# A nanobody interface on argininosuccinate synthase

The nanobody covers a patch of Pseudonocardiaceae argininosuccinate synthase where a helix and its adjoining loop lie beside a β-strand. The patch offers nonpolar side chains, some charged ones and the backbone of the strand. All structures are models, and computation alone decides whether a mutation strengthens, weakens or maintains binding.

Target: MNEAEFCLRAVQANALVPAHANEVWCPATAFVGSDADQVVITFDQGVPVAIDGETVTMLQAVQELNWRVGGRHQPGARTLIAAHRKLEAVTIEPDLLAFKRRIERRWAELVEDGQWAAPLREALDAFITTSQEQVTGEVRLDLRDRLSPAA

Starting nanobody: QVQLQESGGGLVQAGGSLRLSCAASGRTSSIQAMGWFRQAPGKEREFVATVAWKIGKTVYADFVKGRFTLSRDNAKNMVYLQMNSLKPEDTAVYYCGAMVVVGDSRRAENYDYWGQGTQVTVSS

Predicted structure:
């Protein structure tokens, strides 16, 4: 599993991967943020594919958003997760989504414990991937709210 | 390009009912939500109700909960707003909106397409 693939899995699981173990898979370089107040992120089956209409790779999306949002603690990944959660809320059937939120917690626990090769983590990945089939569309985020919890 | 056409407005006495309809046409496959807003003279456009298009989940403004019911027909690209127990303060032009770029569905600026509006007048 390469860096970009792992970063995508974390975003689709709505999980921040800890940086403290030197296993940061999403670029976490902090910048002084820009004055941008909005961003539009395009997802295709849960994969970020464009920022404000400009095609991006997964790593380019994270780095562009790191540049725009700035600060510490993985600002690009946090922004992608916020957008991803909003799109899921209108594209995934409510019962499936409620169960996926529980799966996300277990996925994050396994990753934080270093259990990357665990059969359970692989099974949760399969569930998460299947849940993303309908998660396609564009999401607008207000970046002025980046210090507040996303609803 | 999505076109929206409202219908069903009119004059009704307080306590009465009306059913508004909104037909969507054009590139309707991109629609993520459809909703109703209203605008009384001298006021800003106010959120009434919205439905997440693919999953049927609805959200209502606090002031209409219990009196209005939003429903959808995906096969016909229609949404309906059943308005019961109407009050004079419900008098407004009602607009149908379609959201393509997902954002907070209660905010009018997050809707990408609008209909022409249909007048609802509730007499005392």
């Amino acid at each position: 599993m390469n860096e970009a693939e792992f970063c995508l899995r974390a975003v689709q699981a709505n999980a921040l991967v800890p940086a403290h173990a030197n296993e940061v898979w999403c670029p976490a370089t902090a910048f002084v943020g820009s004055d941008a107040d909005q961003v539009v992120i395009t997802f295709d089956q849960g994969v970020p594919v464009a920022i404000d209409g400009e095609t991006v790779t997964m790593l380019q999306a994270v780095q562009e958003l790191n540049w725009r949002v700035g600060g510490r603690h993985q600002p690009g990944a946090r922004t992608l997760i916020a957008a991803h959660r909003k799109l899921e809320a209108v594209t995934i059937e409510p019962d499936l989504l409620a169960f996926k939120r529980r799966i996300e917690r277990r996925w994050a626990e396994l990753v934080e414990d270093g259990q990357w090769a665990a059969p359970l983590r692989e099974a949760l990945d399969a569930f998460i991937t299947t849940s993303q089939e309908q998660v396609t569309g564009e999401v607008r985020l207000d970046l002025r709210d980046r210090l507040s919890p996303a609803a | 390009q999505v076109q929206l056409q409202e219908s069903g407005g009119g004059l009704v006495q307080a306590g009465g009912s009306l059913r508004l309809s909104c037909a969507a046409s054009g590139r309707t496959s991109s629609i993520q939500a459809m909703g109703w807003f209203r605008q009384a003279p001298g006021k800003e456009r106010e959120f009434v109700a919205t439905v997440a298009w693919k999953i049927g989940k609805t959200v209502y403004a606090d002031f209409v909960k219990g009196r209005f019911t939003l429903s959808r027909d995906n096969a016909k690209n229609m949404v309906y707003l059943q308005m019961n127990s109407l009050k004079p303060e419900d008098t407004a032009v009602y607009y149908c909106g379609a959201m393509v770029v997902v954002g907070d569905s209660r905010r009018a600026e997050n809707y990408d397409y609008w209909g022409q509006g249909t007048q609802v007048t509730v007499s005392s």

Residues are numbered sequentially along each chain, not by an antibody scheme. Each candidate is made from the incumbent, the best design so far, and compared with it.

## The CDR loops along the strand and helix

The first candidate combines K54Y in CDR2 with V102I in CDR3. Lys54 grazes target Val90 and Thr136, while Val102 rests against target Val90 and Val139 and forms backbone hydrogen bonds with Glu138 and Arg140. Predicted affinity falls. No reliable pose emerges, so neither the aromatic ring nor the longer branched side chain can be singled out.

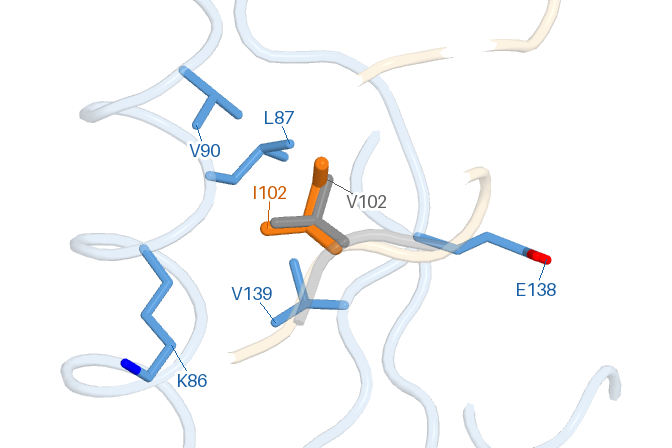
V102I near target Lys86, Leu87, Val90, Glu138 and Val139, with the old side chain gray, the new one orange and target residues blue. These views use one predicted model apiece and draw its polar contacts as dashes; the text counts only contacts that most of the models share.

V101N changes a CDR3 valine that lies against target Val40, Glu138, Val139 and Arg140. The candidate underperforms in silico, and its placement is uncertain. A polar amide probably substitutes poorly for valine against the nonpolar parts of these side chains.

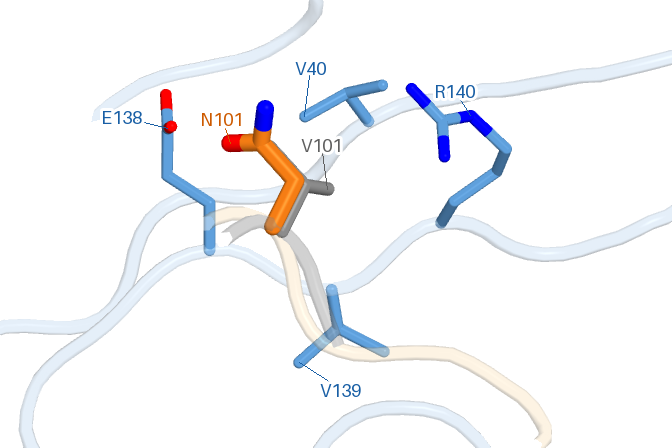
V101N laid onto the incumbent's pose, with target Val40, Glu138, Val139 and Arg140.

S105A removes a hydroxyl from a CDR3 residue with no persistent target contact. It is inferior by the score and cannot be docked with confidence. The contacts do not explain this, although the starting pose may be easy to disturb.

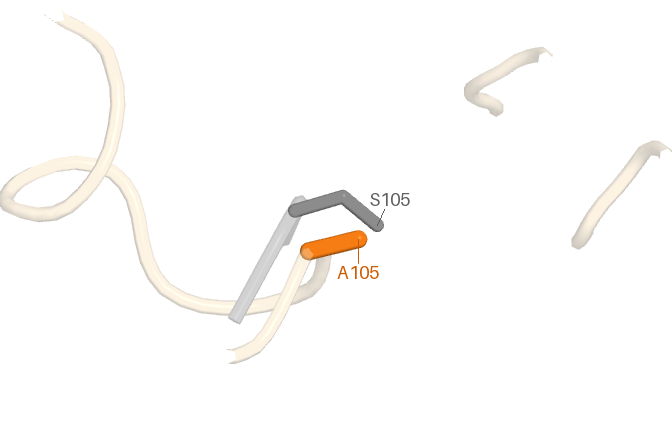
S105A, with no target residue close enough to draw.

The next candidate pairs A52R in CDR2 with E109R in CDR3. Ala52 sits against target Val90, and Glu109 only brushes target Arg140. Predicted affinity drops, and the pose is unresolved. Crowding at Val90 and repulsion from Arg140 are both plausible causes.

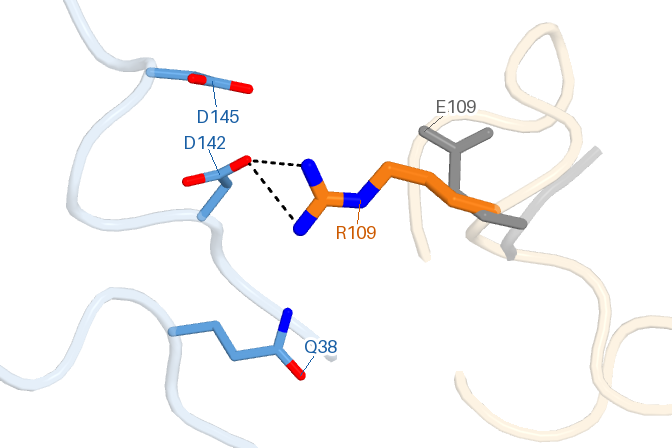
E109R near target Gln38, Asp142 and Asp145.

I55V shortens a CDR2 residue that covers target Val90, Thr91 and Ile92, while G103P replaces a CDR3 glycine in marginal contact with target Arg140. The pair underperforms in silico, with no dependable pose. Valine may cover too little of the helix end, or proline may distort the backbone next to the strand pairing.

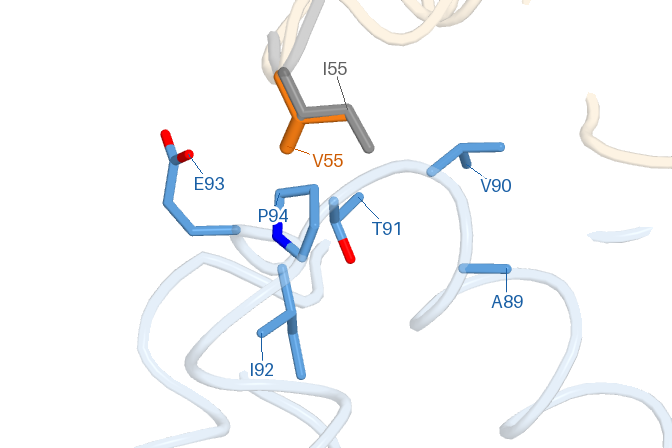
I55V beside target residues Ala89 through Pro94.

Q32L in CDR1 is tested with K57T in CDR2. Gln32 hydrogen-bonds to the backbone of target Thr136, whereas Lys57 has no stable partner. The candidate is inferior by the score and lacks a trustworthy pose, so the starting design remains the incumbent. Leucine cannot make the glutamine's side-chain hydrogen bond, which may matter in this background.

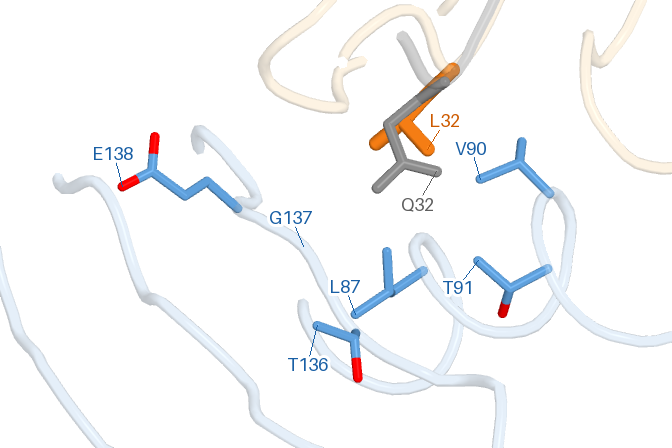
Q32L near target Leu87, Val90, Thr91 and Thr136 through Glu138.

## The surface around target Val90 and Arg140

A33L enlarges a CDR1 residue with no regular target contact, and G103S adds a side chain to the glycine that skims target Arg140. Predicted affinity rises sharply, and both mutations enter the incumbent. Leu33 now packs against target Val90, and Ser103 hydrogen-bonds to the Arg140 backbone. Added grip on both helix and strand could explain the gain, but the contributions cannot be separated.

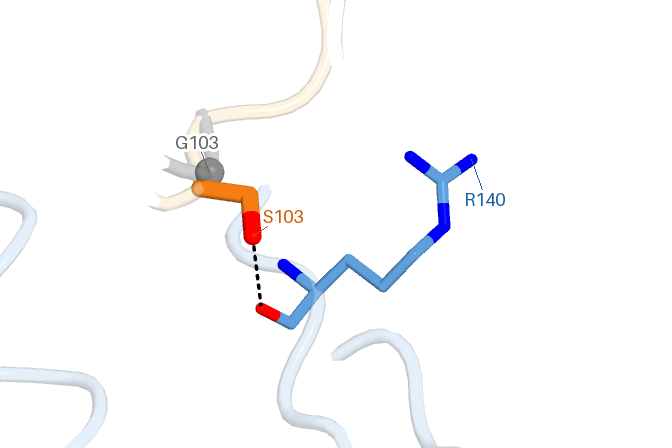
G103S beside target Arg140.

K57T is next combined with V102L. In the new incumbent, Lys57 touches target Pro94, while Val102 retains its contacts with target Val90 and Val139 and its backbone pairing. This candidate is superior by the score, and both mutations are kept. Thr57 still meets Pro94. Leu102 preserves the valine's interactions and also reaches target Lys86 and Leu87, and binder Lys54 gains a hydrogen bond to the target Thr136 backbone. Fuller nonpolar packing between helix and strand is a likely reason, although V102L is not tested alone.

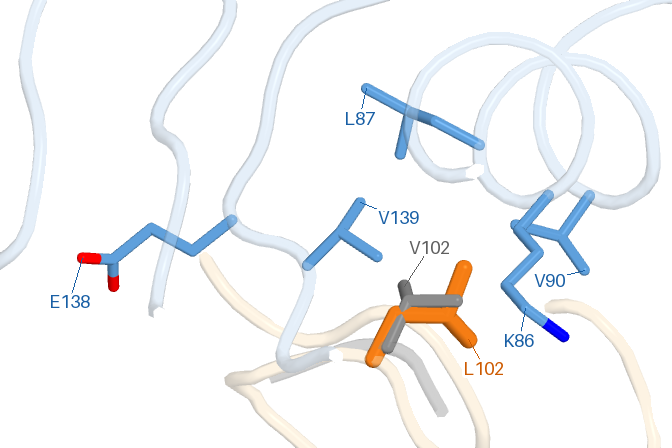
V102L among target Lys86, Leu87, Val90, Glu138 and Val139.

K54R and L102H alter two of these contacts. Lys54 lies against target Thr91 and bonds to the Thr136 backbone, and Leu102 bridges helix and strand. Predicted affinity falls steeply, leaving no credible pose. A polar imidazole may suit the leucine's site poorly, though the bulkier arginine could also contribute.

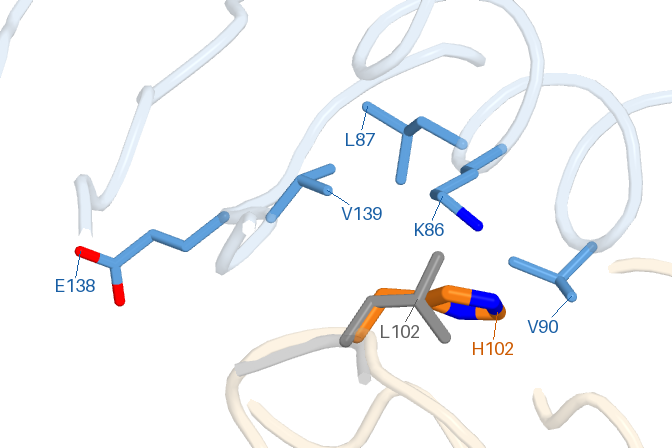
L102H laid onto the incumbent's pose, with target Lys86, Leu87, Val90, Glu138 and Val139.

S105A is tried again on the current incumbent, where Ser105 still has no lasting target contact. Predicted affinity is essentially unchanged, and the serine stays. Alanine makes no steady contact either, which suggests that the earlier loss depended on the starting background.

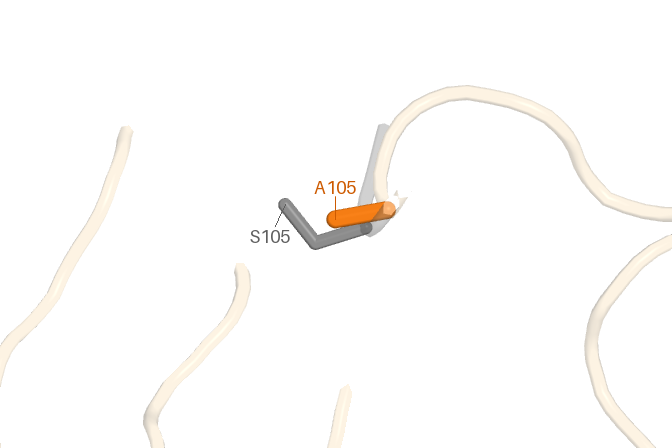
S105A, with no target residue within drawing range.

A52I enlarges the alanine against target Val90, and V100Y enlarges a CDR3 valine at the fringe of target Glu138. The candidate underperforms by a wide margin in silico. Ile52 still meets Val90 and Tyr100 makes only glancing contact with Glu138, but the nanobody shifts. Binder Gln32 loses its bond to target Thr136, Leu33 leaves Val90, and Ile55 leaves Thr91. Extra bulk at either position probably displaces the neighboring contacts.

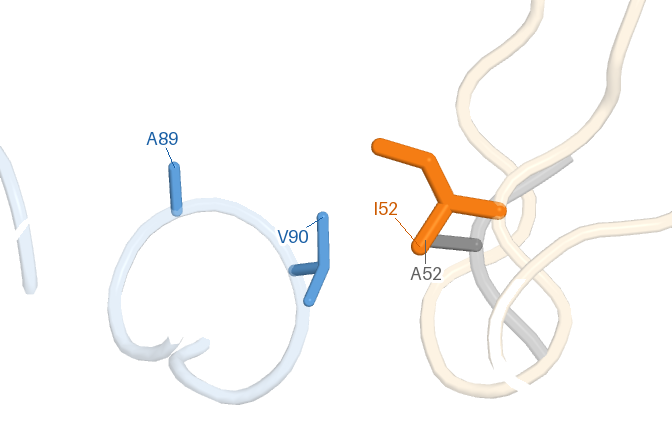
A52I beside target Ala89 and Val90.

## The helix face, its adjoining loop and the strand edge

Q32L is now tested alone, replacing the glutamine that bonds to the target Thr136 backbone. Predicted affinity rises, and the mutation is carried forward. Leu32 packs against target Leu87, while binder Lys54 adds a hydrogen bond to the target Gln134 backbone. Q32L and K57T, which underperformed together on the starting design, are now both in the incumbent. The intervening mutations may hold the nanobody firmly enough for a nonpolar contact to outweigh the lost hydrogen bond.

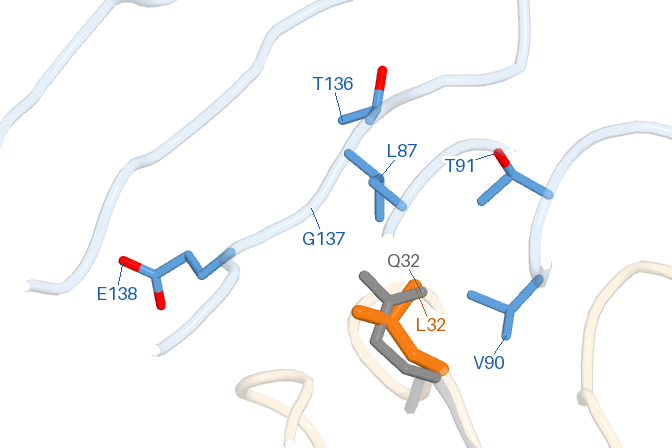
Q32L near target Leu87, Val90, Thr91 and Thr136 through Glu138.

V101Y and L102R change adjacent CDR3 residues. Val101 contacts target Val40, Glu138 and Arg140, and Leu102 contacts target Lys86, Leu87, Val90 and Val139. The candidate is far inferior by the score and has no well-defined pose. Tyrosine may be too large, and arginine brings charge into a mostly nonpolar site; either could disrupt the backbone pairing.

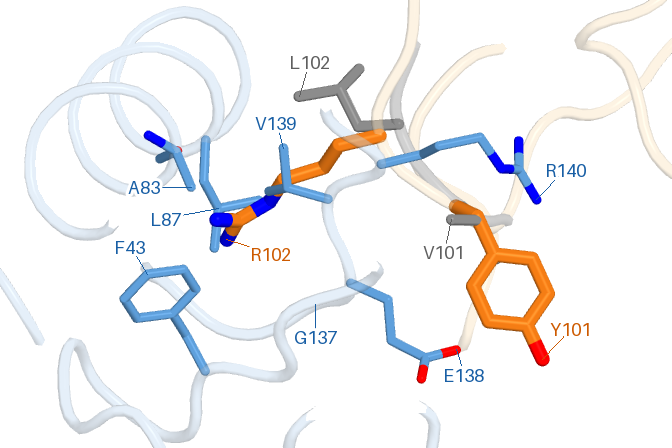
V101Y and L102R laid onto the incumbent's pose, with target Phe43, Ala83, Leu87 and Gly137 through Arg140.

I55Y replaces the isoleucine that now spans target Val90 through Glu93. It underperforms in silico. Tyr55 covers Thr91 through Pro94 but gives up Val90, and binder Leu32 moves from target Leu87 to Val90. Binder Lys54 loses target Thr91 and trades its bond to the Gln134 backbone for another with the same residue. The ring appears to reach further along the loop at the expense of the fit against the helix.

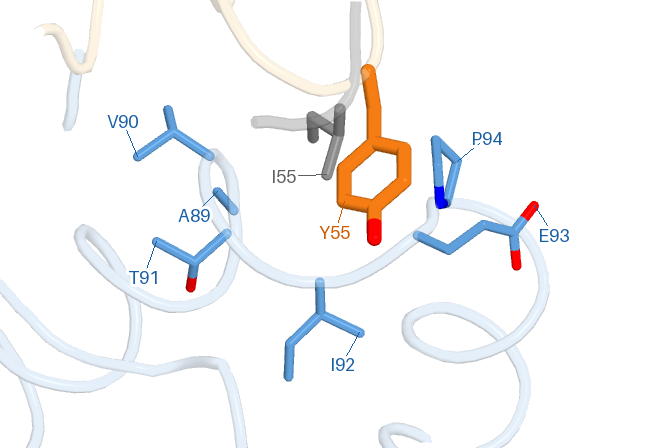
I55Y beside target residues Ala89 through Pro94.

L32D substitutes aspartate for the leucine resting on target Leu87. Predicted affinity drops substantially, and no convincing pose remains. A carboxylate is probably costly to bury against leucine and, unlike glutamine, cannot donate a hydrogen bond to the nearby target backbone.

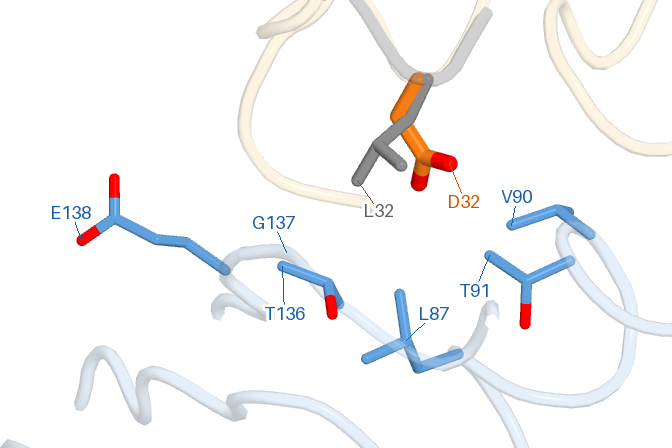
L32D laid onto the incumbent's pose, with target Leu87, Val90, Thr91 and Thr136 through Glu138.

L102K replaces the leucine seated among target Lys86, Leu87, Val90 and Val139. The candidate is markedly inferior by the score and cannot be placed reliably. This single mutation supports the inference that the site disfavors positive charge, which would sit among nonpolar side chains and near target Lys86.

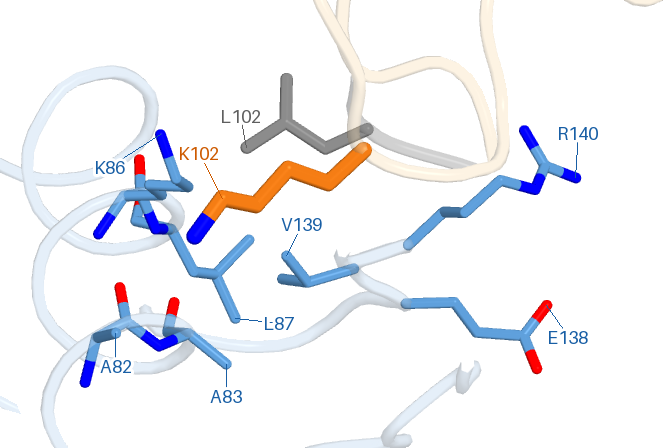
L102K laid onto the incumbent's pose, with target Ala82, Ala83, Lys86, Leu87 and Glu138 through Arg140.

## The overall best design

The best design carries Q32L, A33L, K57T, V102L and G103S. Its predicted affinity is far above that of the starting nanobody, and its interface is modelled with confidence.

Final nanobody: QVQLQESGGGLVQAGGSLRLSCAASGRTSSILLMGWFRQAPGKEREFVATVAWKIGTTVYADFVKGRFTLSRDNAKNMVYLQMNSLKPEDTAVYYCGAMVVLSDSRRAENYDYWGQGTQVTVSS

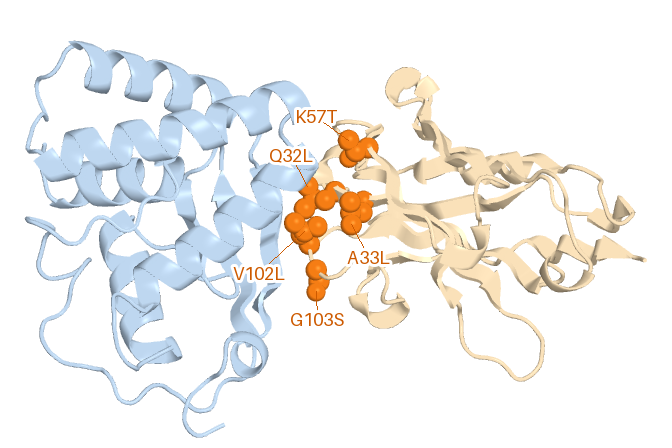
The final complex, with the target pale blue, the binder pale orange and the side chains that differ from the start as orange spheres.

## What this target wants from a binder

The predictions favor backbone pairing with target Glu138 and Arg140, supported by aliphatic packing against the helix. Binder position 102 provides both, with leucine the best side chain tried. Valine suits binder position 101, over target Val40. Leucines at binder positions 32 and 33 cover target Leu87 and Val90, though Leu32 is favored only once other mutations are in place.

In CDR2, the models favor a small Ala52 against target Val90, Ile55 across the helix end, and Lys54 bonding to the target Gln134 and Thr136 backbones. Thr57 and Ser103 are retained without isolated evidence of benefit, and the Ser103 hydrogen bond is not among the final contacts.

Single mutations argue against aspartate at binder position 32, tyrosine at 55, asparagine at 101 and lysine at 102. Paired mutations also caution, less firmly, against added bulk at 52, 54, 100 and 101, proline at 103, and histidine or arginine at 102.